# A nanobody interface on a FIST domain-containing protein

## The starting interface

The starting design is a 125-residue nanobody modelled against a FIST domain-containing protein from the Mycenaceae. All structures and binding effects described here are computational predictions, untested at the bench. Residues are numbered sequentially along each chain, without an antibody numbering scheme.

Target sequence: MNQAFRQAASATVQRLQSKSQIATFLPQRLLLIGQGVAEPSDQVAADLESLAASAQSAATSLLCSSILAGHTSESDDFGDAAIWLGQGAFGKGQEQAVLKSLGLEGGQISSVELSPQTHIPKTVNASSTTPELQSLSAKLAELQDLYCFSLQSDSSDVIYSLVGRSKNGWEGLVGIGTWSDD

Starting nanobody: QVQLQESGGGLVQPGGSLRLSCAASGLTSDNYVMGWFRQAPGKEREFVAMILLSSGVTDYADSVKGRFTISRDNGKNTVYLQMDSLKPEDTAVYYCAAVLLQPGNLRRPSRLDSWGQGTQVTVSS

Co-folded model of the target and the binder:
């Protein structure tokens, strides 16, 4: 596991923590666990860590810091983290339930379009294909009911959530795009 | 140690074209990001474009998309910035920069390890 990936995911979580009381973060796994949700099994946690690491590798290969915020963000060190939501109703249309589970509330929710070919948010200028992007795309293709949305906070930050369902429950990625007024 | 030498600056009329070159020496691999930043008088140095030498993946500032093209030579030690449809707002000193690929936002000047001396581009009628 790349120490820089741990630092980048921790930066994202710390930024979220400055706004509200968020869900439990396991930094060694790059993983946020929804409020009231039991920790996943070791195998599921390892798979989620691999998903987060793959997301950060793809972002690096495409010269961005977050695959979710993509090239629309001026954020410099905010990397994506995995999320574990467990069982329940977290499909498309349940964005508020996802946010509540993560301890995030308030602001404007907007749908974010995914590329039908790669499953990557169209925030990414993916005119090129990289092995790292292909690896992430393959992992995302295994998730059912995959969708992405953003939460515009009352600051310069936009919080992105990519959510899908595996056989073990609802999971995905969270990231931040940010804009500097300078 | 990586050393960078820019060339190709000059005076050009609005709507004109100019091509900048940056030759690198001392690269330890092709896993470097090389790019261009610019600084107008009284302003901070800002990102223009960058390219990953190993793959050819590029990134552009919104203000130059569709007008500027960054490219690299086959030897992967020289990058070019083709600047078309130049505007007076493009007037600046253009700096070549380089860093070994790493996670994070490489658009920030503080993330770059090596810098050229700069070349002046002036867009004026």
């Amino acid at each position: 596991m790349n120490q820089a990936f741990r630092q980048a995911a921790s930066a994202t979580v710390q930024r979220l923590q400055s706004k509200s009381q968020i869900a439990t973060f396991l930094p060694q796994r790059l993983l946020l666990i929804g409020q009231g949700v039991a920790e996943p099994s070791d195998q599921v946690a390892a798979d989620l860590e691999s998903l987060a690491a793959s997301a950060q590798s793809a972002a690096t290969s495409l010269l961005c810091s977050s695959i979710l915020a993509g090239h629309t963000s001026e954020s410099d060190d905010f990397g994506d983290a995995a999320i574990w939501l467990g069982q329940g109703a977290f499909g498309k249309g349940q964005e508020q339930a996802v946010l509540k589970s993560l301890g995030l509330e308030g602001g404007q929710i907007s749908s974010v379009e995914l590329s039908p070919q790669t499953h990557i948010p169209k925030t990414v200028n993916a005119s090129s294909t990289t092995p790292e992007l292909q690896s992430l795309s393959a992992k995302l293709a295994e998730l059912q009911d995959l969708y992405c949305f953003s939460l515009q906070s009352d600051s310069s930050d936009v919080i992105y959530s990519l959510v899908g369902r595996s056989k073990n429950g609802w999971e995905g990625l969270v990231g931040i795009g940010t804009w500097s007024d300078d | 140690q990586v050393q960078l030498q820019e060339s190709g600056g000059g005076l050009v009329q609005p709507g004109g074209s100019l091509r900048l070159s940056c030759a690198a020496s001392g690269l330890t691999s092709d896993n470097y990001v090389m790019g261009w930043f610019r600084q107008a008088p009284g302003k901070e140095r800002e990102f223009v474009a960058m390219i990953l030498l190993s793959s050819g993946v590029t990134d552009y500032a919104d203000s130059v998309k569709g007008r500027f093209t960054i490219s690299r030579d086959n030897g992967k030690n020289t990058v070019y910035l083709q600047m078309d449809s130049l505007k007076p707002e493009d007037t600046a000193v253009y700096y070549c920069a380089a860093v070994l690929l790493q996670p994070g936002n490489l658009r920030r000047p503080s993330r770059l390890d090596s810098w050229g001396q700069g070349t002046q581009v002036t867009v004026s009628s």

The nanobody engages the target through two loops. In CDR2, Met50, Val57 and Asp59 gather around the target's Leu63, and Val57 also reaches the neighbouring Leu62. In CDR3, Leu101 rests on the target's Thr60, and Pro103 lies against Ala4 and Phe5 of its N-terminal helix. The rest of the CDR3 contact is largely polar and faces an acidic target loop: Asn105 lies along Glu74 to Asp76, while Arg108 and Arg111 form salt bridges with Asp76 and Asp77, respectively.

Each candidate carries one change and is compared with the current lead, initially the starting design.

## The Leu63 patch and its surroundings

The first candidate, Asp59Glu, lengthens a CDR2 side chain that lies against the target's Leu63. The change is predicted to weaken binding. Glu59 meets the target's His71 instead, and the binder's Arg107 gains a hydrogen bond to the backbone of the target's Ser73. Since the charge is unchanged, the extra length probably spoils the fit at Leu63.

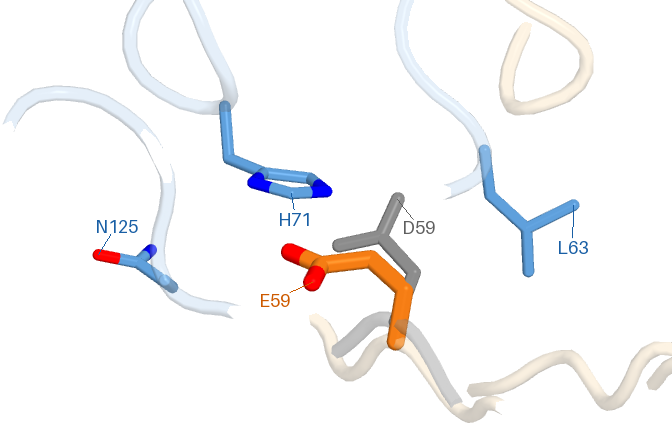
Asp59Glu beside target Leu63, His71 and Asn125, with the old side chain gray, the new one orange and target residues blue. Only one of the repeated predictions is pictured each time, with dashes for its possible hydrogen bonds; only those that persist from model to model count as bonds in the text.

Arg107Tyr replaces a CDR3 residue that has no consistent contact with the target. This candidate ranks far lower, and its position on the target becomes uncertain. The contacts do not explain the loss, although the arginine may support the loop or complement the acidic surface nearby.

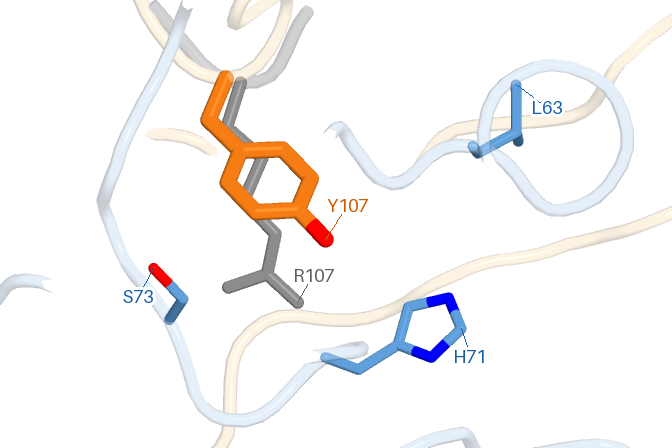
Arg107Tyr, overlaid on the earlier design's pose, with target Leu63, His71 and Ser73.

Val99, near the base of CDR3, also lacks a stable target contact. For Val99Ser the predicted effect is strongly negative. Serine makes no lasting contact either, so the cause is presumably internal, perhaps a loss of the hydrophobic packing that positions the loop.

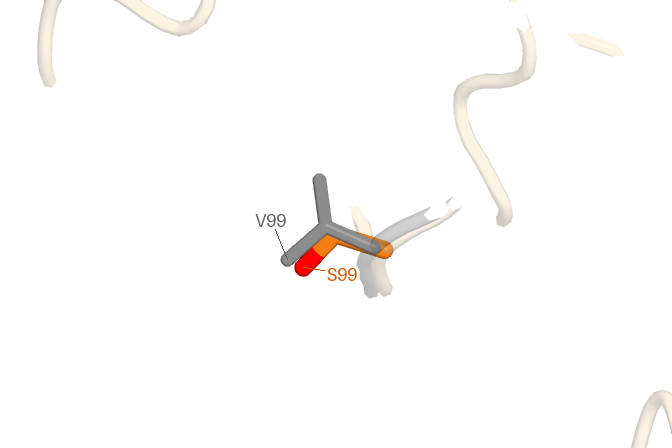
Val99Ser, with no target residue near enough to be drawn.

Leu52Ser shortens a CDR2 residue that only grazes the target's Ser61 and Leu63. The candidate comes out ahead in the prediction and becomes the current lead. Ser52 keeps just a faint contact with Leu63 and adds no new one. A smaller side chain may let the surrounding residues settle more closely on the target.

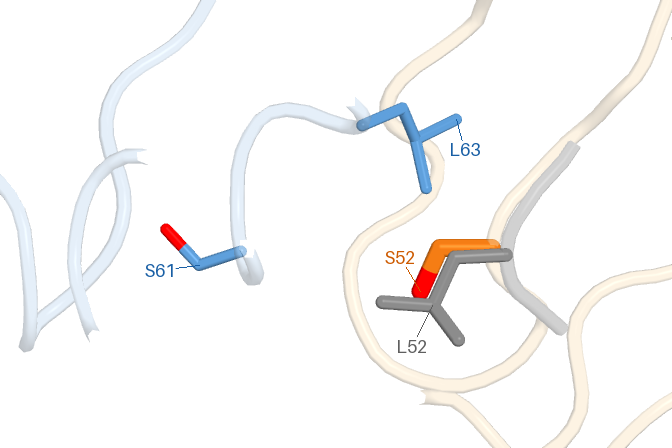
Leu52Ser beside target Ser61 and Leu63.

In this lead, Val33 of CDR1 lies against the target's Leu63, and Val33Tyr puts a large aromatic ring in its place. The result is a much poorer predicted binder, with no reliable placement on the target. The space around Leu63, already shared among several binder side chains, probably cannot accommodate the ring.

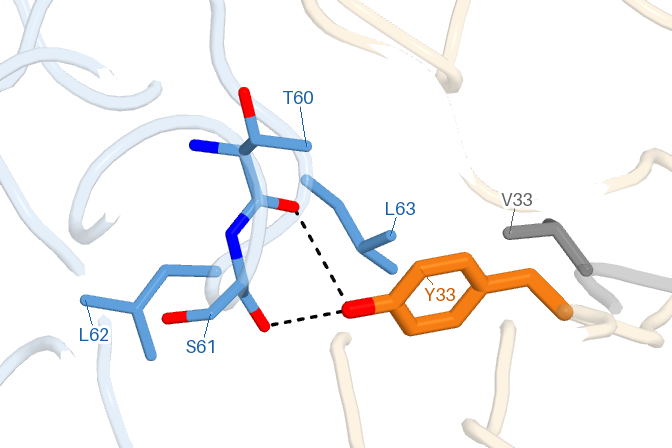
Val33Tyr with target Thr60, Ser61, Leu62 and Leu63.

Asp59Tyr returns to the aspartate that contacts the target's Leu63. It is predicted to weaken binding sharply. Like glutamate, tyrosine trades Leu63 for His71, and the hydrogen bond from the binder's Arg107 to the target's Ser73 backbone reappears. Two chemically different replacements thus rearrange the site alike, which suggests that the shortness of aspartate is what suits it.

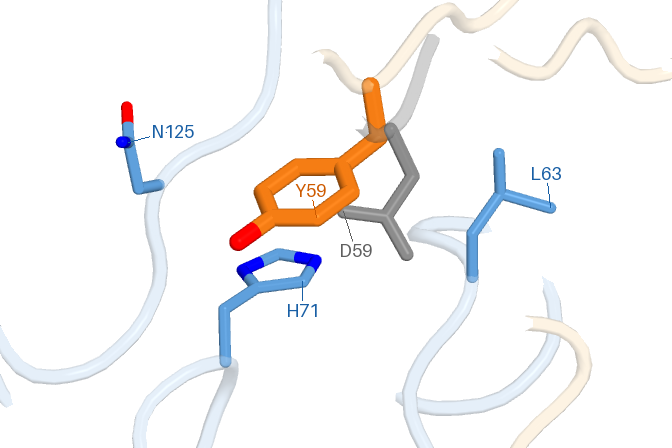
Asp59Tyr with target Leu63, His71 and Asn125.

## CDR3 and the acidic loop

Asn105Arg alters a residue that, in the current lead, rests on the target's Asp76 and shares a backbone-to-backbone hydrogen bond with it. The candidate ranks about level, and the lead keeps its asparagine. Arg105 retains a backbone hydrogen bond to Asp76, lies against the target's Cys64 and His71, and hydrogen-bonds to the backbones of His71 and Ser73. Meanwhile, the binder's Arg111 shifts its salt bridge from Asp77 to Asp76. The added contacts may be offset by that rearrangement or by the cost of ordering a long side chain.

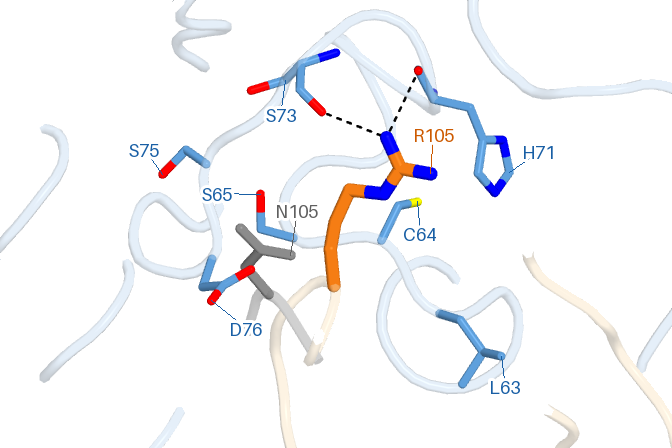
Asn105Arg with target residues including Cys64, His71, Ser73 and Asp76.

Arg108, which now only brushes the target's Asp76, is the site of Arg108Pro. This candidate falls far behind in the prediction. Pro108 does rest on Asp76, and the binder's Asn105 gains a hydrogen bond to the target's Ser75 backbone. However, proline removes a positive charge beside an acidic loop and restricts the CDR3 backbone, and either could account for the loss.

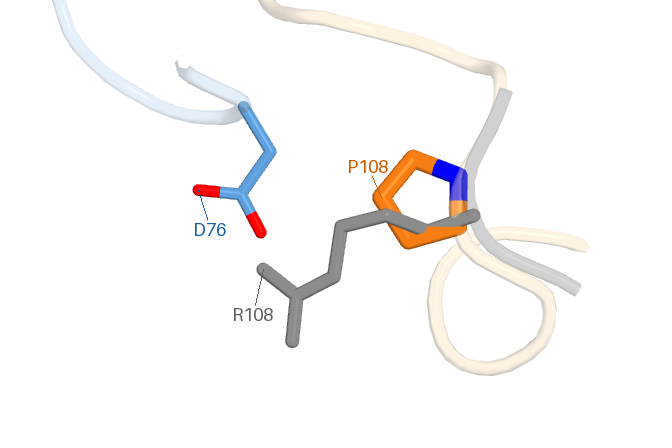
Arg108Pro beside target Asp76.

Arg111Leu substitutes an aliphatic side chain for the arginine that forms a salt bridge with the target's Asp77. The predicted effect is large and negative. Leu111 makes only marginal contact with Asp76 and cannot pair with a carboxylate, so the missing salt bridge is the likely cause.

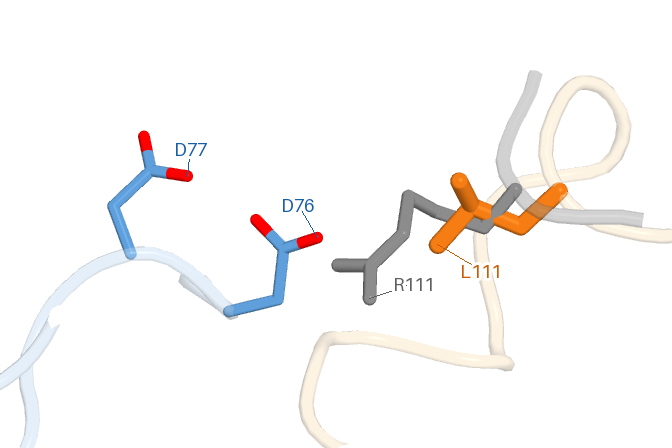
Arg111Leu with target Asp76 and Asp77.

Arg111Phe offers an aromatic ring in place of the same Asp77 partner. It too ranks much lower. Phe111 does lie against the target's Asp76, but nonpolar contact appears to be a poor substitute for charge pairing at this position.

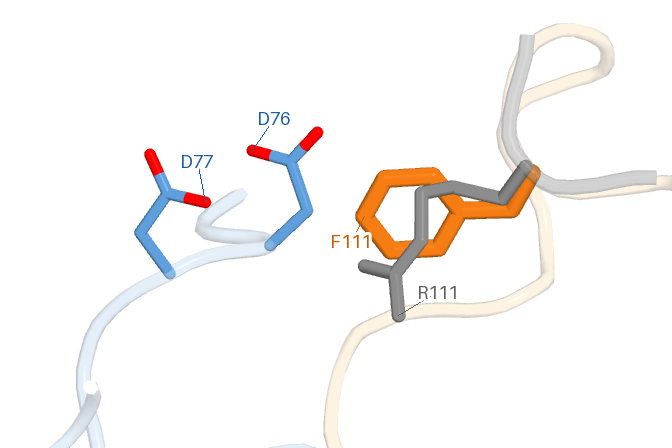
Arg111Phe with target Asp76 and Asp77.

## CDR2 and the middle of CDR3

Val57Arg changes the CDR2 residue that covers the target's Leu62 and Leu63. It gives a far poorer predicted binder, for which no dependable binding orientation emerges. A long, charged side chain is probably ill suited to two leucines that a compact valine can meet directly.

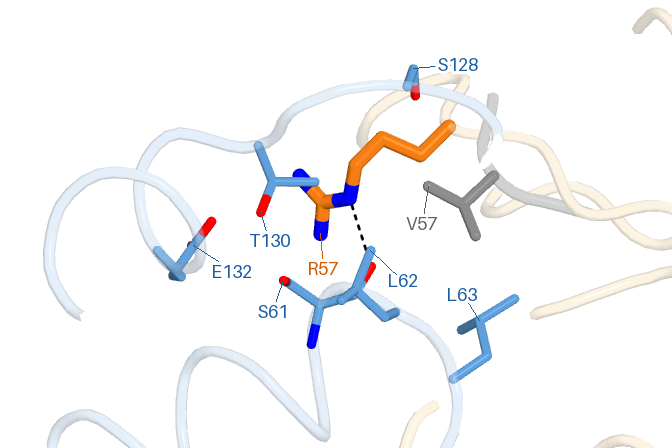
Val57Arg with target residues including Leu62, Leu63 and Glu132.

Gly104 of CDR3 passes lightly by the target's Cys64, Ser65, Asp76 and Asp77. With Gly104Tyr, predicted binding weakens considerably. Tyr104 rests on Asp76, and the binder's Arg111 gains contact and a salt bridge with that same aspartate. These additions do not explain the decline, which may reflect crowding or the loss of a backbone conformation that favors glycine.

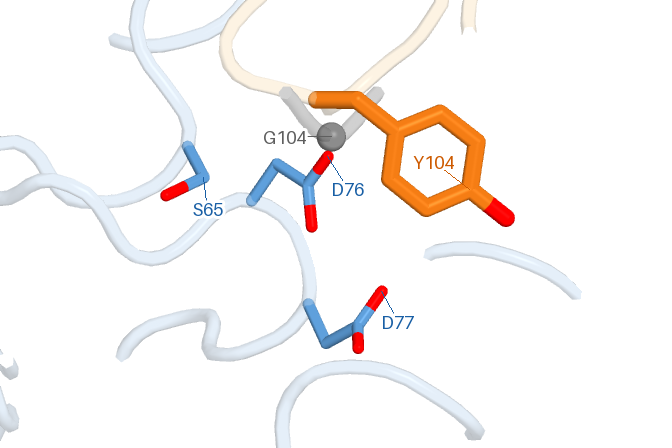
Gly104Tyr with target Ser65, Asp76 and Asp77.

Pro103Tyr changes the adjacent binder residue, which sits on the target's Ala4 and Phe5. It is predicted to strengthen binding, and the candidate, which also carries Ser52, becomes the current lead. Tyr103 lies against the target's Phe5, Ala8, Ser65 and Asp77 and hydrogen-bonds to the backbones of Ser65 and Gly79. The binder's Asn105 also gains a hydrogen bond to the target's Ser75 backbone. Tyrosine probably suits this site because it offers both a ring for the nonpolar helix face and a hydroxyl for exposed loop backbone.

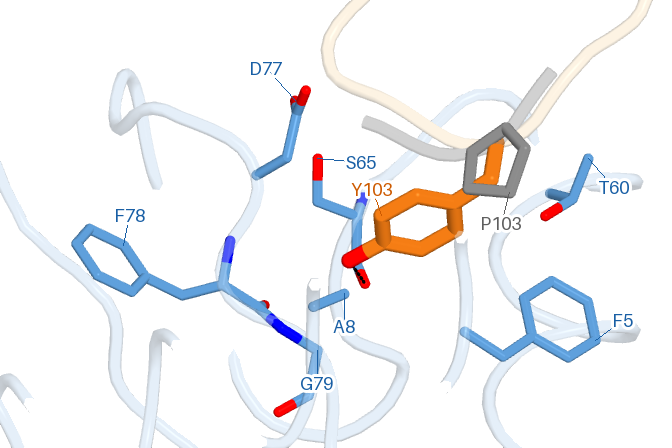
Pro103Tyr with target residues including Phe5, Ala8, Ser65, Asp77 and Gly79.

Ser52Met places a long, nonpolar side chain where serine just reaches the target's Leu63. The candidate ranks far below the current lead and cannot be placed on the target with confidence. Both leucine and methionine therefore trail serine, consistent with a position that has little room or prefers a small polar group.

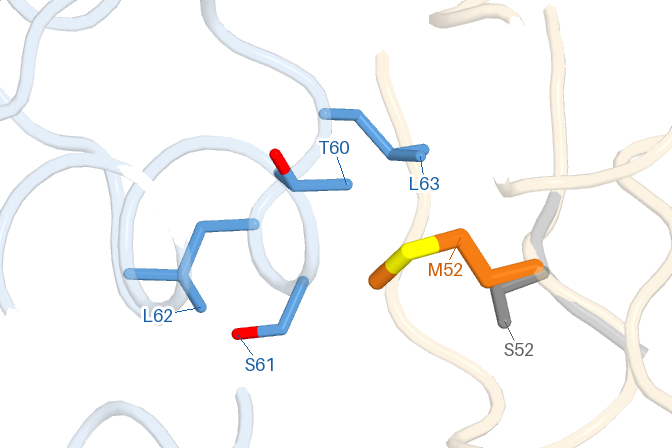
Ser52Met, overlaid on the earlier design's pose, with target Thr60, Ser61, Leu62 and Leu63.

Gly104Glu revisits the glycine, now in slight contact with the target's Ser65 and Asp77. The predicted effect is strongly negative, and the arrangement of the complex is left uncertain. Repulsion from the target's aspartates may contribute, but neutral tyrosine also fares badly here, so a need for glycine's small size or flexibility explains both results more simply.

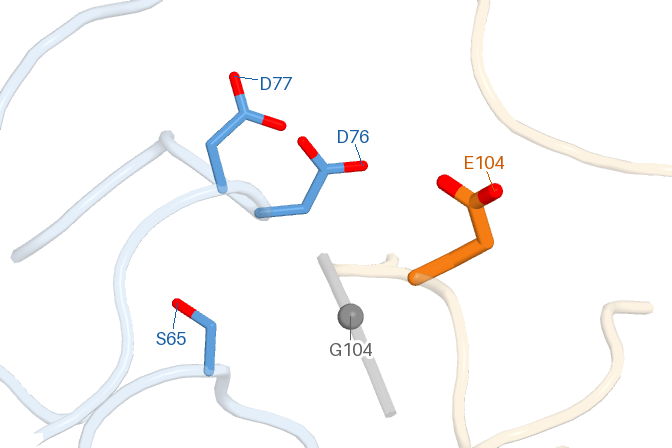
Gly104Glu with target Ser65, Asp76 and Asp77.

Ser55Asp adds a negative charge at a CDR2 position that skims the target's Ser61, Ser128 and Thr130. This candidate comes out well behind in the prediction, without a trustworthy binding orientation. Such light contacts offer no clear explanation, though it may be costly to bring a carboxylate against these uncharged residues.

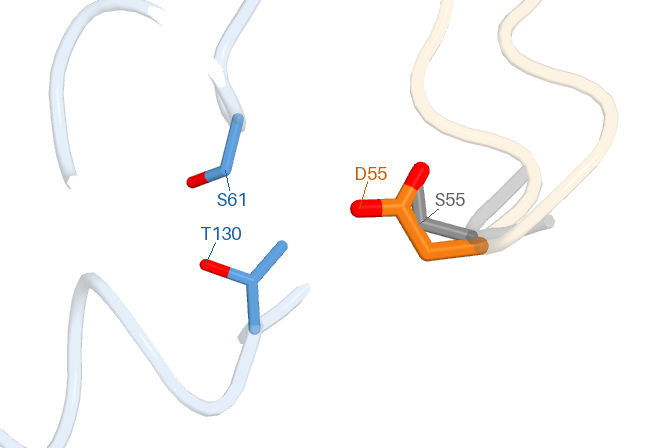
Ser55Asp, overlaid on the earlier design's pose, with target Ser61 and Thr130.

## The assembled interface

The best design overall carries Leu52Ser and Pro103Tyr. It ranks higher than the starting nanobody, and its interface is predicted with confidence.

Final nanobody: QVQLQESGGGLVQPGGSLRLSCAASGLTSDNYVMGWFRQAPGKEREFVAMISLSSGVTDYADSVKGRFTISRDNGKNTVYLQMDSLKPEDTAVYYCAAVLLQYGNLRRPSRLDSWGQGTQVTVSS

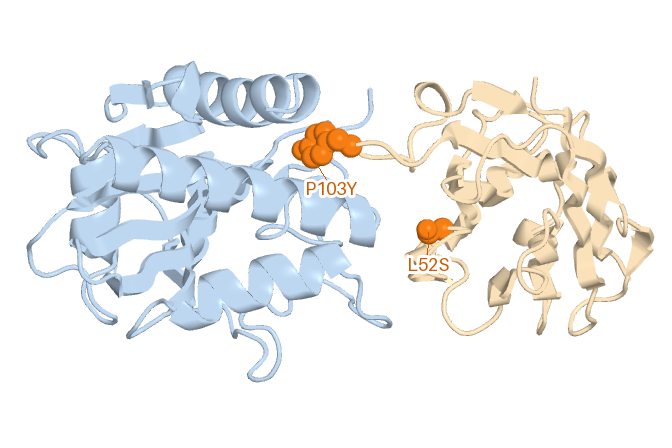
The whole final complex, with the target pale blue, the binder pale orange and the side chains that differ from the start as orange spheres.

## What the target asks of a binder

Around the target's Leu62 and Leu63, the predictions favor a close fit without added bulk. The binder's Val33, Met50, Val57 and Asp59 carry this contact, with Leu101 on the target's Thr60 nearby, although Met50 and Leu101 are not varied here. The preference is for compact nonpolar residues at 33 and 57, the short aspartate at 59 and a small residue such as serine at 52.

Between the target's N-terminal helix and its loops, the predictions favor tyrosine at binder position 103, which combines aromatic contact with hydrogen bonds to the target backbone. Its neighbour at 104 is best left as glycine. Position 105 accepts asparagine or arginine, both of which hydrogen-bond through their backbone.

Opposite the target's Asp76 and Asp77, the predictions favor positive charge. In the final model, the binder's Arg108 forms salt bridges with both aspartates and Arg111 with Asp77.

The changes to avoid, on these predictions, are larger side chains around the target's Leu63, nonpolar replacements for the binder's Arg108 and Arg111, and acidic residues at binder positions 55 and 104. The binder's Val99 and Arg107 are also worth keeping, since replacing either carries a large predicted cost despite their lack of consistent contact with the target.